A methionine on one of the target's strands, flanked in the fold by an isoleucine and a proline, gave this otherwise highly charged site a greasy patch. The target was a LytTR family DNA-binding domain-containing protein from Actinomycetes, and the binder a helical miniprotein of 67 residues. Every structure and outcome described here was computed, and none was tested by experiment.

Target sequence: PEEQPRRVVGVRENRMVLLRLPEVLFAESDGNDVWLSTDQGRLRAASPGLDKLDHELTHAGFLRVHRQYVVNLNRIREVERREKGELILVMDDHENTMVPVSRRNARAVRLALGI

Starting binder: METAIERFARTLRELAAIADSLPDSEDARRALRLIDRGLEDLGDDDGAAYRYVTIHNATRLIRRAAQ

Co-folded model of the target and the binder:
């Protein structure tokens, strides 16, 4: 039998929403909560922290790109190069959401994307 | 003379004032949380890309909230 894909759990009101990984564009910390941007909209993550979520998603095509952001590499539409080698990611959602890449994470991001 | 980080903080405070002036909405609340994170992390050396994206995203959310 085929191995079940890993799910990410979001919370909306009093319900847990089980998300397939391809539905998730990125996770974002606002300092208090972790938020998931997904094809089903924006949801608070069940995970208590971005570090834990990053660890859980390490082998599933996600990458920590900034202290506040973990992104799905398969949902990046464009990469914008900025001065001094900085990068901005443009996600493939309807809003073309921008995600910054920290200097500390830039090398890993370039390596993962082949750029 | 105002540094890039001081200008960033001033711009965030201006955006927060605008967001606070708007009726309560998910977009306005999201913009304020994004602004608060930017202000909490001023001492971090996250670089110009982070500052640009933060202003861009907060502004977009405020514009949506004002519609």
């Amino acid at each position: 039998p085929e191995e079940q894909p890993r799910r990410v759990v979001g919370v909306r009101e009093n319900r847990m929403v089980l998300l397939r990984l391809p539905e998730v564009l990125f996770a974002e910390s606002d300092g208090n909560d972790v938020w998931l941007s997904t094809d089903q909209g924006r949801l608070r993550a069940a995970s208590p922290g971005l570090d834990k979520l990053d660890h859980e998603l390490t082998h599933a095509g996600f990458l920590r790109v900034h202290r506040q952001y973990v992104v799905n590499l398969n949902r990046i539409r464009e990469v914008e190069r900025r001065e001094k080698g900085e990068l901005i990611l443009v996600m493939d959602d309807h809003e073309n959401t921008m995600v910054p890449v920290s200097r500390r994470n830039a090398r890993a991001v370039r390596l993962a994307l082949g750029i | 003379m105002e540094t890039a980080i001081e200008r960033f903080a001033r711009t965030l405070r201006e955006l927060a004032a605008i967001a606070d002036s708007l009726p309560d909405s998910e977009d306005a609340r999201r913009a304020l949380r994004l602004i608060d994170r930017g202000l909490e992390d001023l001492g971090d050396d996250d670089g110009a890309a982070y500052r640009y994206v933060t202003i861009h995203n907060a502004t977009r959310l405020i514009r949506r909230a004002a519609q």

The binder's third helix lay across that patch, the target's Ile88, Met98 and Pro100. Its second helix faced target Asp30 and Arg42, and the acidic loop between these helices met target Arg67 and Arg103. Each variant was made by changing the incumbent, the best binder so far, and was judged against it.

The first variant combined Arg33Lys, Arg37Asp and Tyr50Met. Arg33 had formed a salt bridge with target Asp30, Arg37 had rested against target Asp30 and Gln68, and Tyr50 against target His66 and Pro100. Applied to this binder, the set was predicted to be very detrimental to binding. Lys33 traded the bridge for a backbone hydrogen bond, Asp37 hardly reached the like-charged Asp30, and Met50 kept only Pro100. Any of these losses could have contributed.

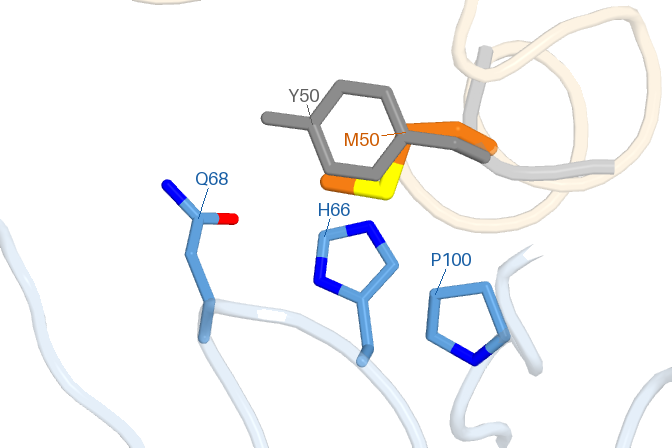
Tyr50Met is shown with the old side chain in gray, the new one in orange, and target His66, Gln68 and Pro100 in blue. Each close-up shows one of several predicted models, with close polar atoms joined by dashes; the text counts only contacts that most of the models share.

Gly47His changed a loop residue that had only grazed target Glu86 and Arg103. The thing to know about this change was that it weakened the modelled interaction. The histidine hydrogen-bonded to Glu86 and leaned on target Ser102 and Arg103, while binder Arg60 exchanged its salt bridge with target Glu95 for a backbone hydrogen bond. Perhaps the loop needed glycine's flexibility more than added contact.

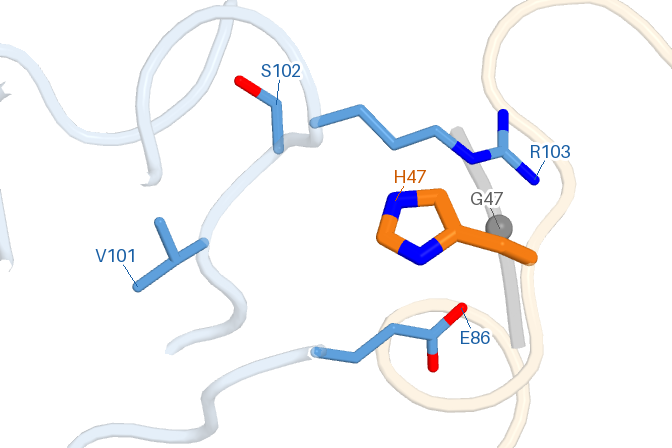
Gly47His is shown beside target Glu86, Ser102 and Arg103.

Arg64His, near the end of the third helix, replaced an arginine paired with target Glu95. It appeared detrimental to predicted binding. Histidine, shorter and mostly uncharged, found no lasting partner, so the missing salt bridge was the likely cost.

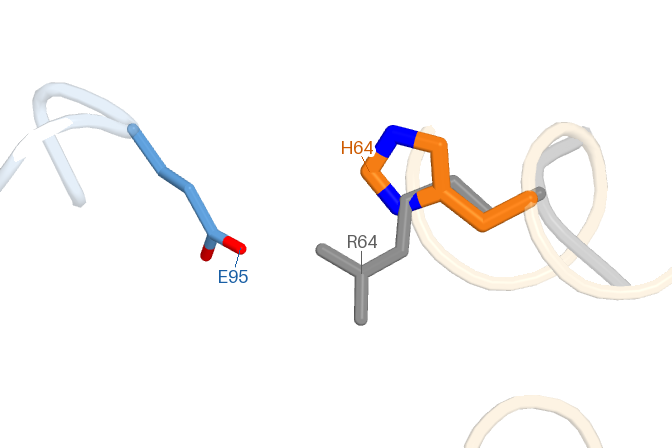
Arg64His is shown with target Glu95.

Arg33Tyr replaced the second-helix arginine that bridged to target Asp30 while sitting near target Arg42. In this binder, it was predicted to harm binding. Tyrosine touched Asp30 and hydrogen-bonded to its backbone, but the salt bridge vanished, as did that between binder Asp44 and target Arg67. Charge pairing seemed to be worth more than relief from the neighboring positive charge.

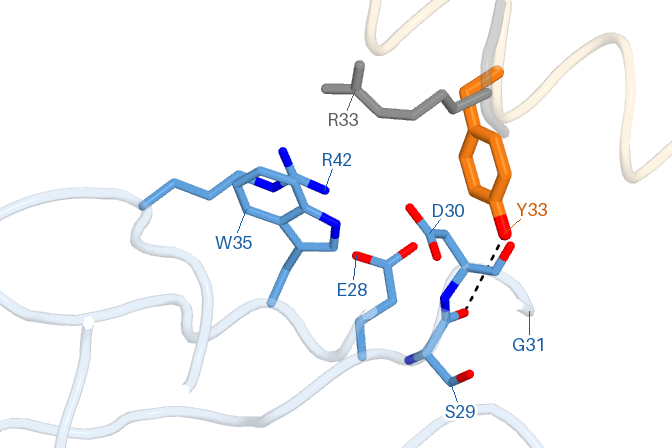
Arg33Tyr is shown among target Asp30, Trp35 and Arg42.

Ala48Glu sat at the start of the third helix, where alanine had offered only a backbone hydrogen bond to target Glu86. This change greatly strengthened the computed interaction, and the variant became the incumbent. Glutamate kept that bond and added a salt bridge to target Arg82, which probably outweighed its closeness to the target's acidic Glu83 and Glu86.

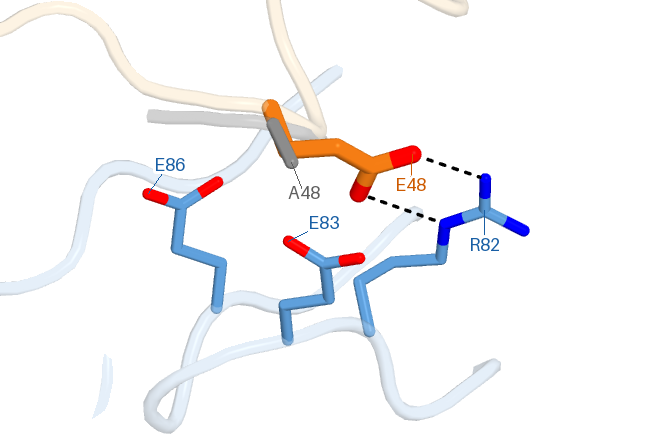
Ala48Glu is shown with target Arg82, Glu83 and Glu86.

Arg37Thr, Asp46Tyr and Glu48Asp came together. Arg37 had touched target Asp30, Gly31 and Gln68, while Asp46 and Glu48 had paired with target Arg67 and Arg82, respectively. The combination appeared highly detrimental to predicted binding. Asp48 preserved the glutamate's contacts, but Thr37 scarcely met the target, and Tyr46 lay against target His66 and Arg67 with no charge to offer. Binder Asp44 also lost its bridge to Arg67. Weaker charge pairing in the loop was plausible, though no change was isolated.

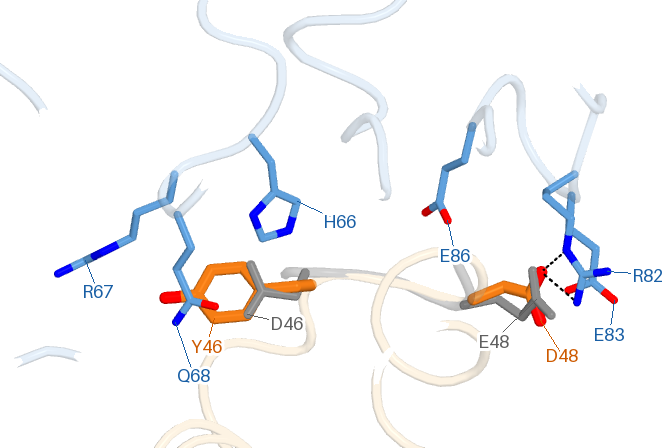
Glu48Asp and Asp46Tyr are shown with target His66, Arg67, Arg82 and Glu86.

Tyr52Gln replaced a third-helix ring nestled against target Arg82, Ile88 and Met98. Applied to the incumbent, it was predicted to damage binding severely. Glutamine hydrogen-bonded to Arg82 but left the greasy patch, and binder Glu48 lost its salt bridge. The ring may have both covered the patch and held Arg82 in place.

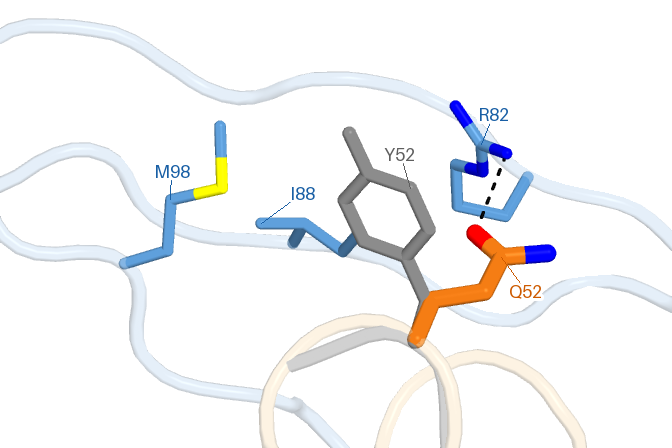
Tyr52Gln is shown against target Arg82, Ile88 and Met98.

Arg37Val shortened the second-helix side chain that lay along target Asp30, Gly31 and Gln68, close to target Arg67. It left the modelled interaction about where it was and was not kept. Valine touched only Asp30, and binder Arg33 lost its salt bridge there. At this stage, Arg37's contacts may have been offset by repulsion from Arg67.

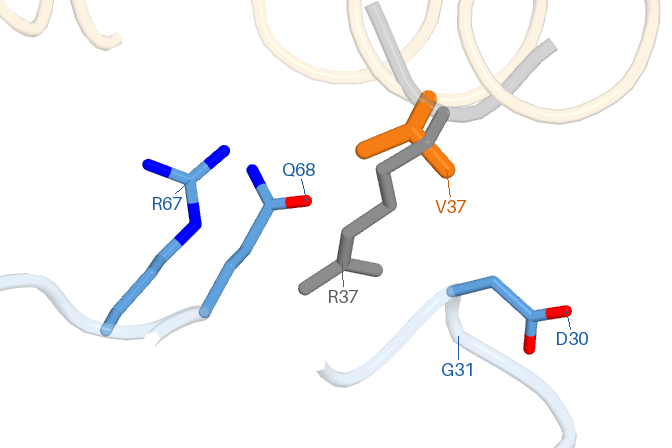
Arg37Val is shown with target Asp30, Gly31, Arg67 and Gln68.

Ile55Leu altered a third-helix residue with no stable hold on the target. It appeared beneficial to predicted binding and joined Glu48 in the incumbent. Leucine made no lasting contact either, but binder Arg37 now sat clear of target Arg67, forming a salt bridge with target Glu28 and hydrogen bonds with target Tyr69 and the Ser29 backbone. A shift in the binder's own packing may have allowed this.

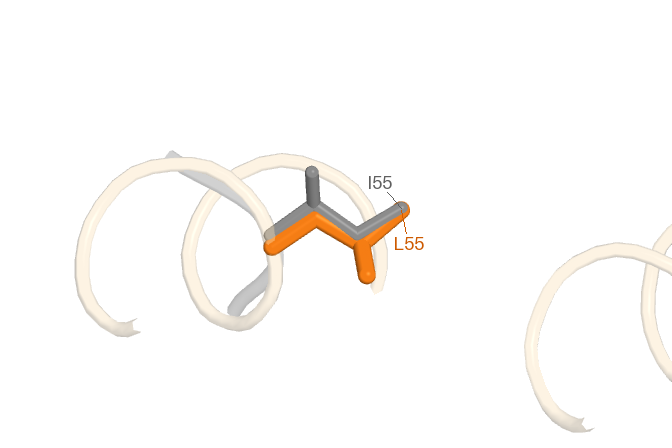
Ile55Leu is shown with no target residue near enough to draw.

Tyr50Asn removed a third-helix ring that touched target His66, Tyr69 and Pro100. In this binder, the change was predicted to be detrimental to binding. Asparagine made only a hydrogen bond to His66, and binder Arg37 lost its bridge to target Glu28. A small polar group apparently could not fill the ring's place.

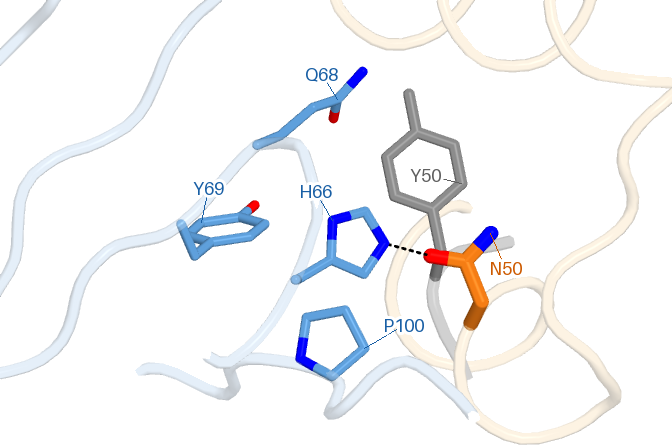
Tyr50Asn is shown beside target His66, Tyr69 and Pro100.

Thr59Val changed a third-helix position without a regular target partner. The thing to know here was that the computed interaction stayed much the same, so the incumbent stood. Valine likewise remained out of contact, which probably explained the indifference.

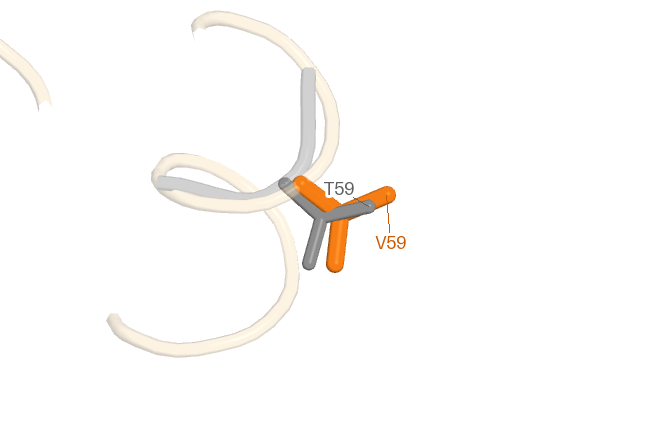
Thr59Val is shown with no target residue within drawing range.

Arg13Glu reversed a charge on the first helix, away from the interface. It appeared inconsequential for predicted binding and was not carried forward. The glutamate also found no partner, and was presumably too distant for its charge to matter.

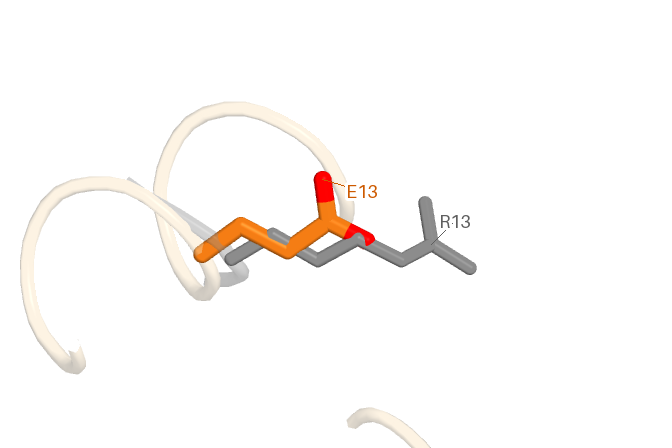
Arg13Glu is shown without target residues, none being close enough.

Glu48Tyr replaced the carboxylate paired with target Arg82. Applied to the incumbent, it was predicted to be very detrimental to binding. Tyrosine still touched and hydrogen-bonded to Arg82, but the salt bridge was gone, along with that from binder Arg37 to target Glu28. A neutral hydrogen bond seemed a poor substitute for negative charge.

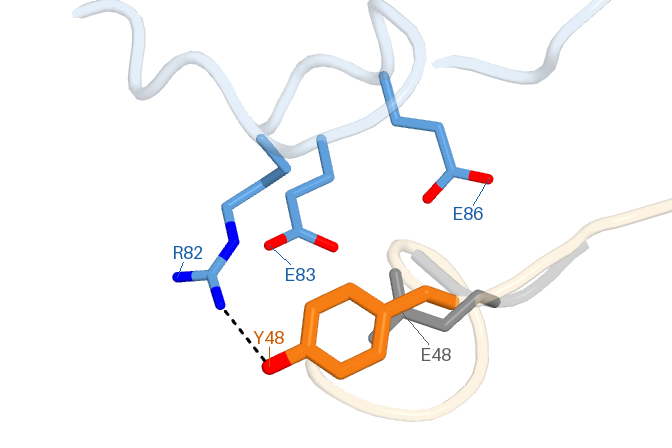
Glu48Tyr is shown with target Arg82, Glu83 and Glu86.

Arg37Tyr changed the arginine that now engaged target Glu28, Ser29 and Tyr69 as well as Asp30 and Gln68. It weakened the modelled interaction. Tyrosine lay over target Asp30, Gly31 and Gln68 and hydrogen-bonded to target Arg67, which lost its bridge to binder Asp44. Unlike the earlier valine, it displaced an arginine with a polar network, possibly explaining the greater cost.

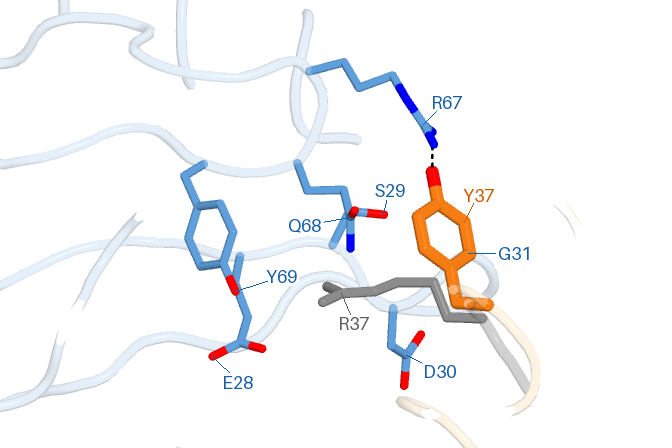
Arg37Tyr is shown among target Glu28, Asp30, Arg67 and Tyr69.

Ala9Lys, Arg30Met and Asn57Gln changed one position in each helix. Ala9 had no target partner, Arg30 pressed against the like-charged target Arg42, and Asn57 merely brushed target Met98. Together they appeared beneficial to predicted binding, and all entered the incumbent. Lys9 and Gln57 made no persistent contact, while Met30 settled against target Trp35 and Arg42. Binder Asp27 gained a salt bridge to Arg42, although binder Asp41 lost one to target Arg67. Relief of repulsion was a reasonable explanation, but Arg30Met was never tried alone.

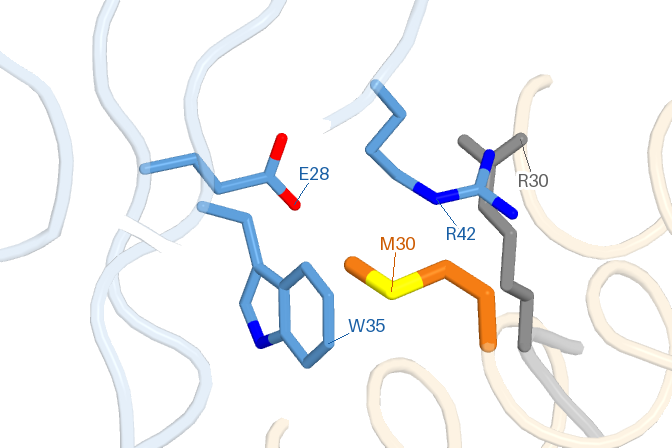
Arg30Met is shown with target Glu28, Trp35 and Arg42.

Another variant joined Arg37Val, Asp44Thr and Glu48Ala. Arg37 had held its network around target Glu28, Asp44 no longer had a steady partner, and Glu48 had bridged to target Arg82. In this binder, the set was predicted to be highly detrimental to binding. Val37 touched only target Asp30, Thr44 stayed unengaged, and Ala48 kept just the backbone bond to target Glu86. Losing Glu48 probably mattered, given the single changes there, and valine may have cost more than before.

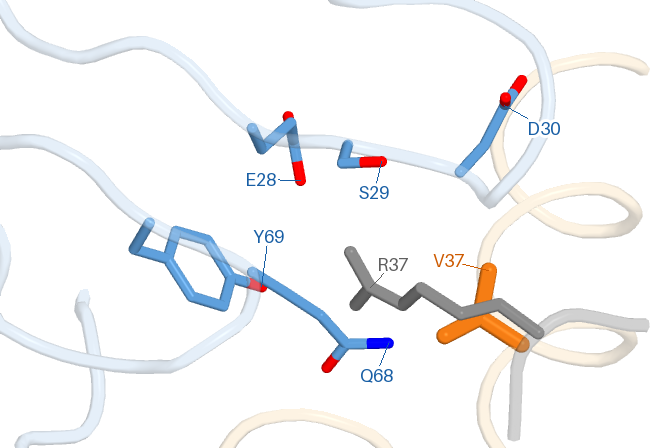
Arg37Val is shown with target Glu28, Ser29, Asp30 and Tyr69.

The best design overall carried Ala9Lys, Arg30Met, Ala48Glu, Ile55Leu and Asn57Gln. It was predicted to bind far better than the starting binder, with a confidently modelled interface.

Final binder: METAIERFKRTLRELAAIADSLPDSEDARMALRLIDRGLEDLGDDDGEAYRYVTLHQATRLIRRAAQ

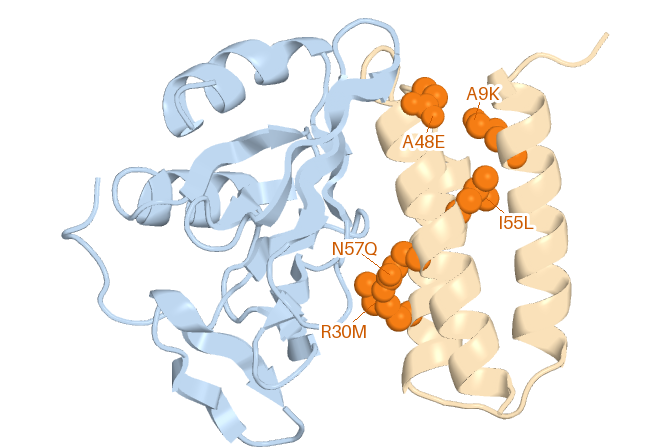
The whole final complex is shown with the target in pale blue, the binder in pale orange, and side chains that differ from the start as orange spheres.

The predictions favored a binder with glutamate at position 48 facing target Arg82, and tyrosines at 50 and 52 covering target Pro100, Ile88 and Met98, alongside the binder's untested Val53 and His56. Around that core they favored arginines at 33 and 64 for target Asp30 and Glu95, and at 37 once it could reach target Glu28. Leucine at 55 helped, apparently indirectly, while methionine at 30, beside target Trp35 and Arg42, had support only as part of a group. They disfavored histidine in place of the loop's Gly47, smaller polar residues in place of the tyrosines, and trading a salt bridge for an aromatic ring, even one that made new hydrogen bonds.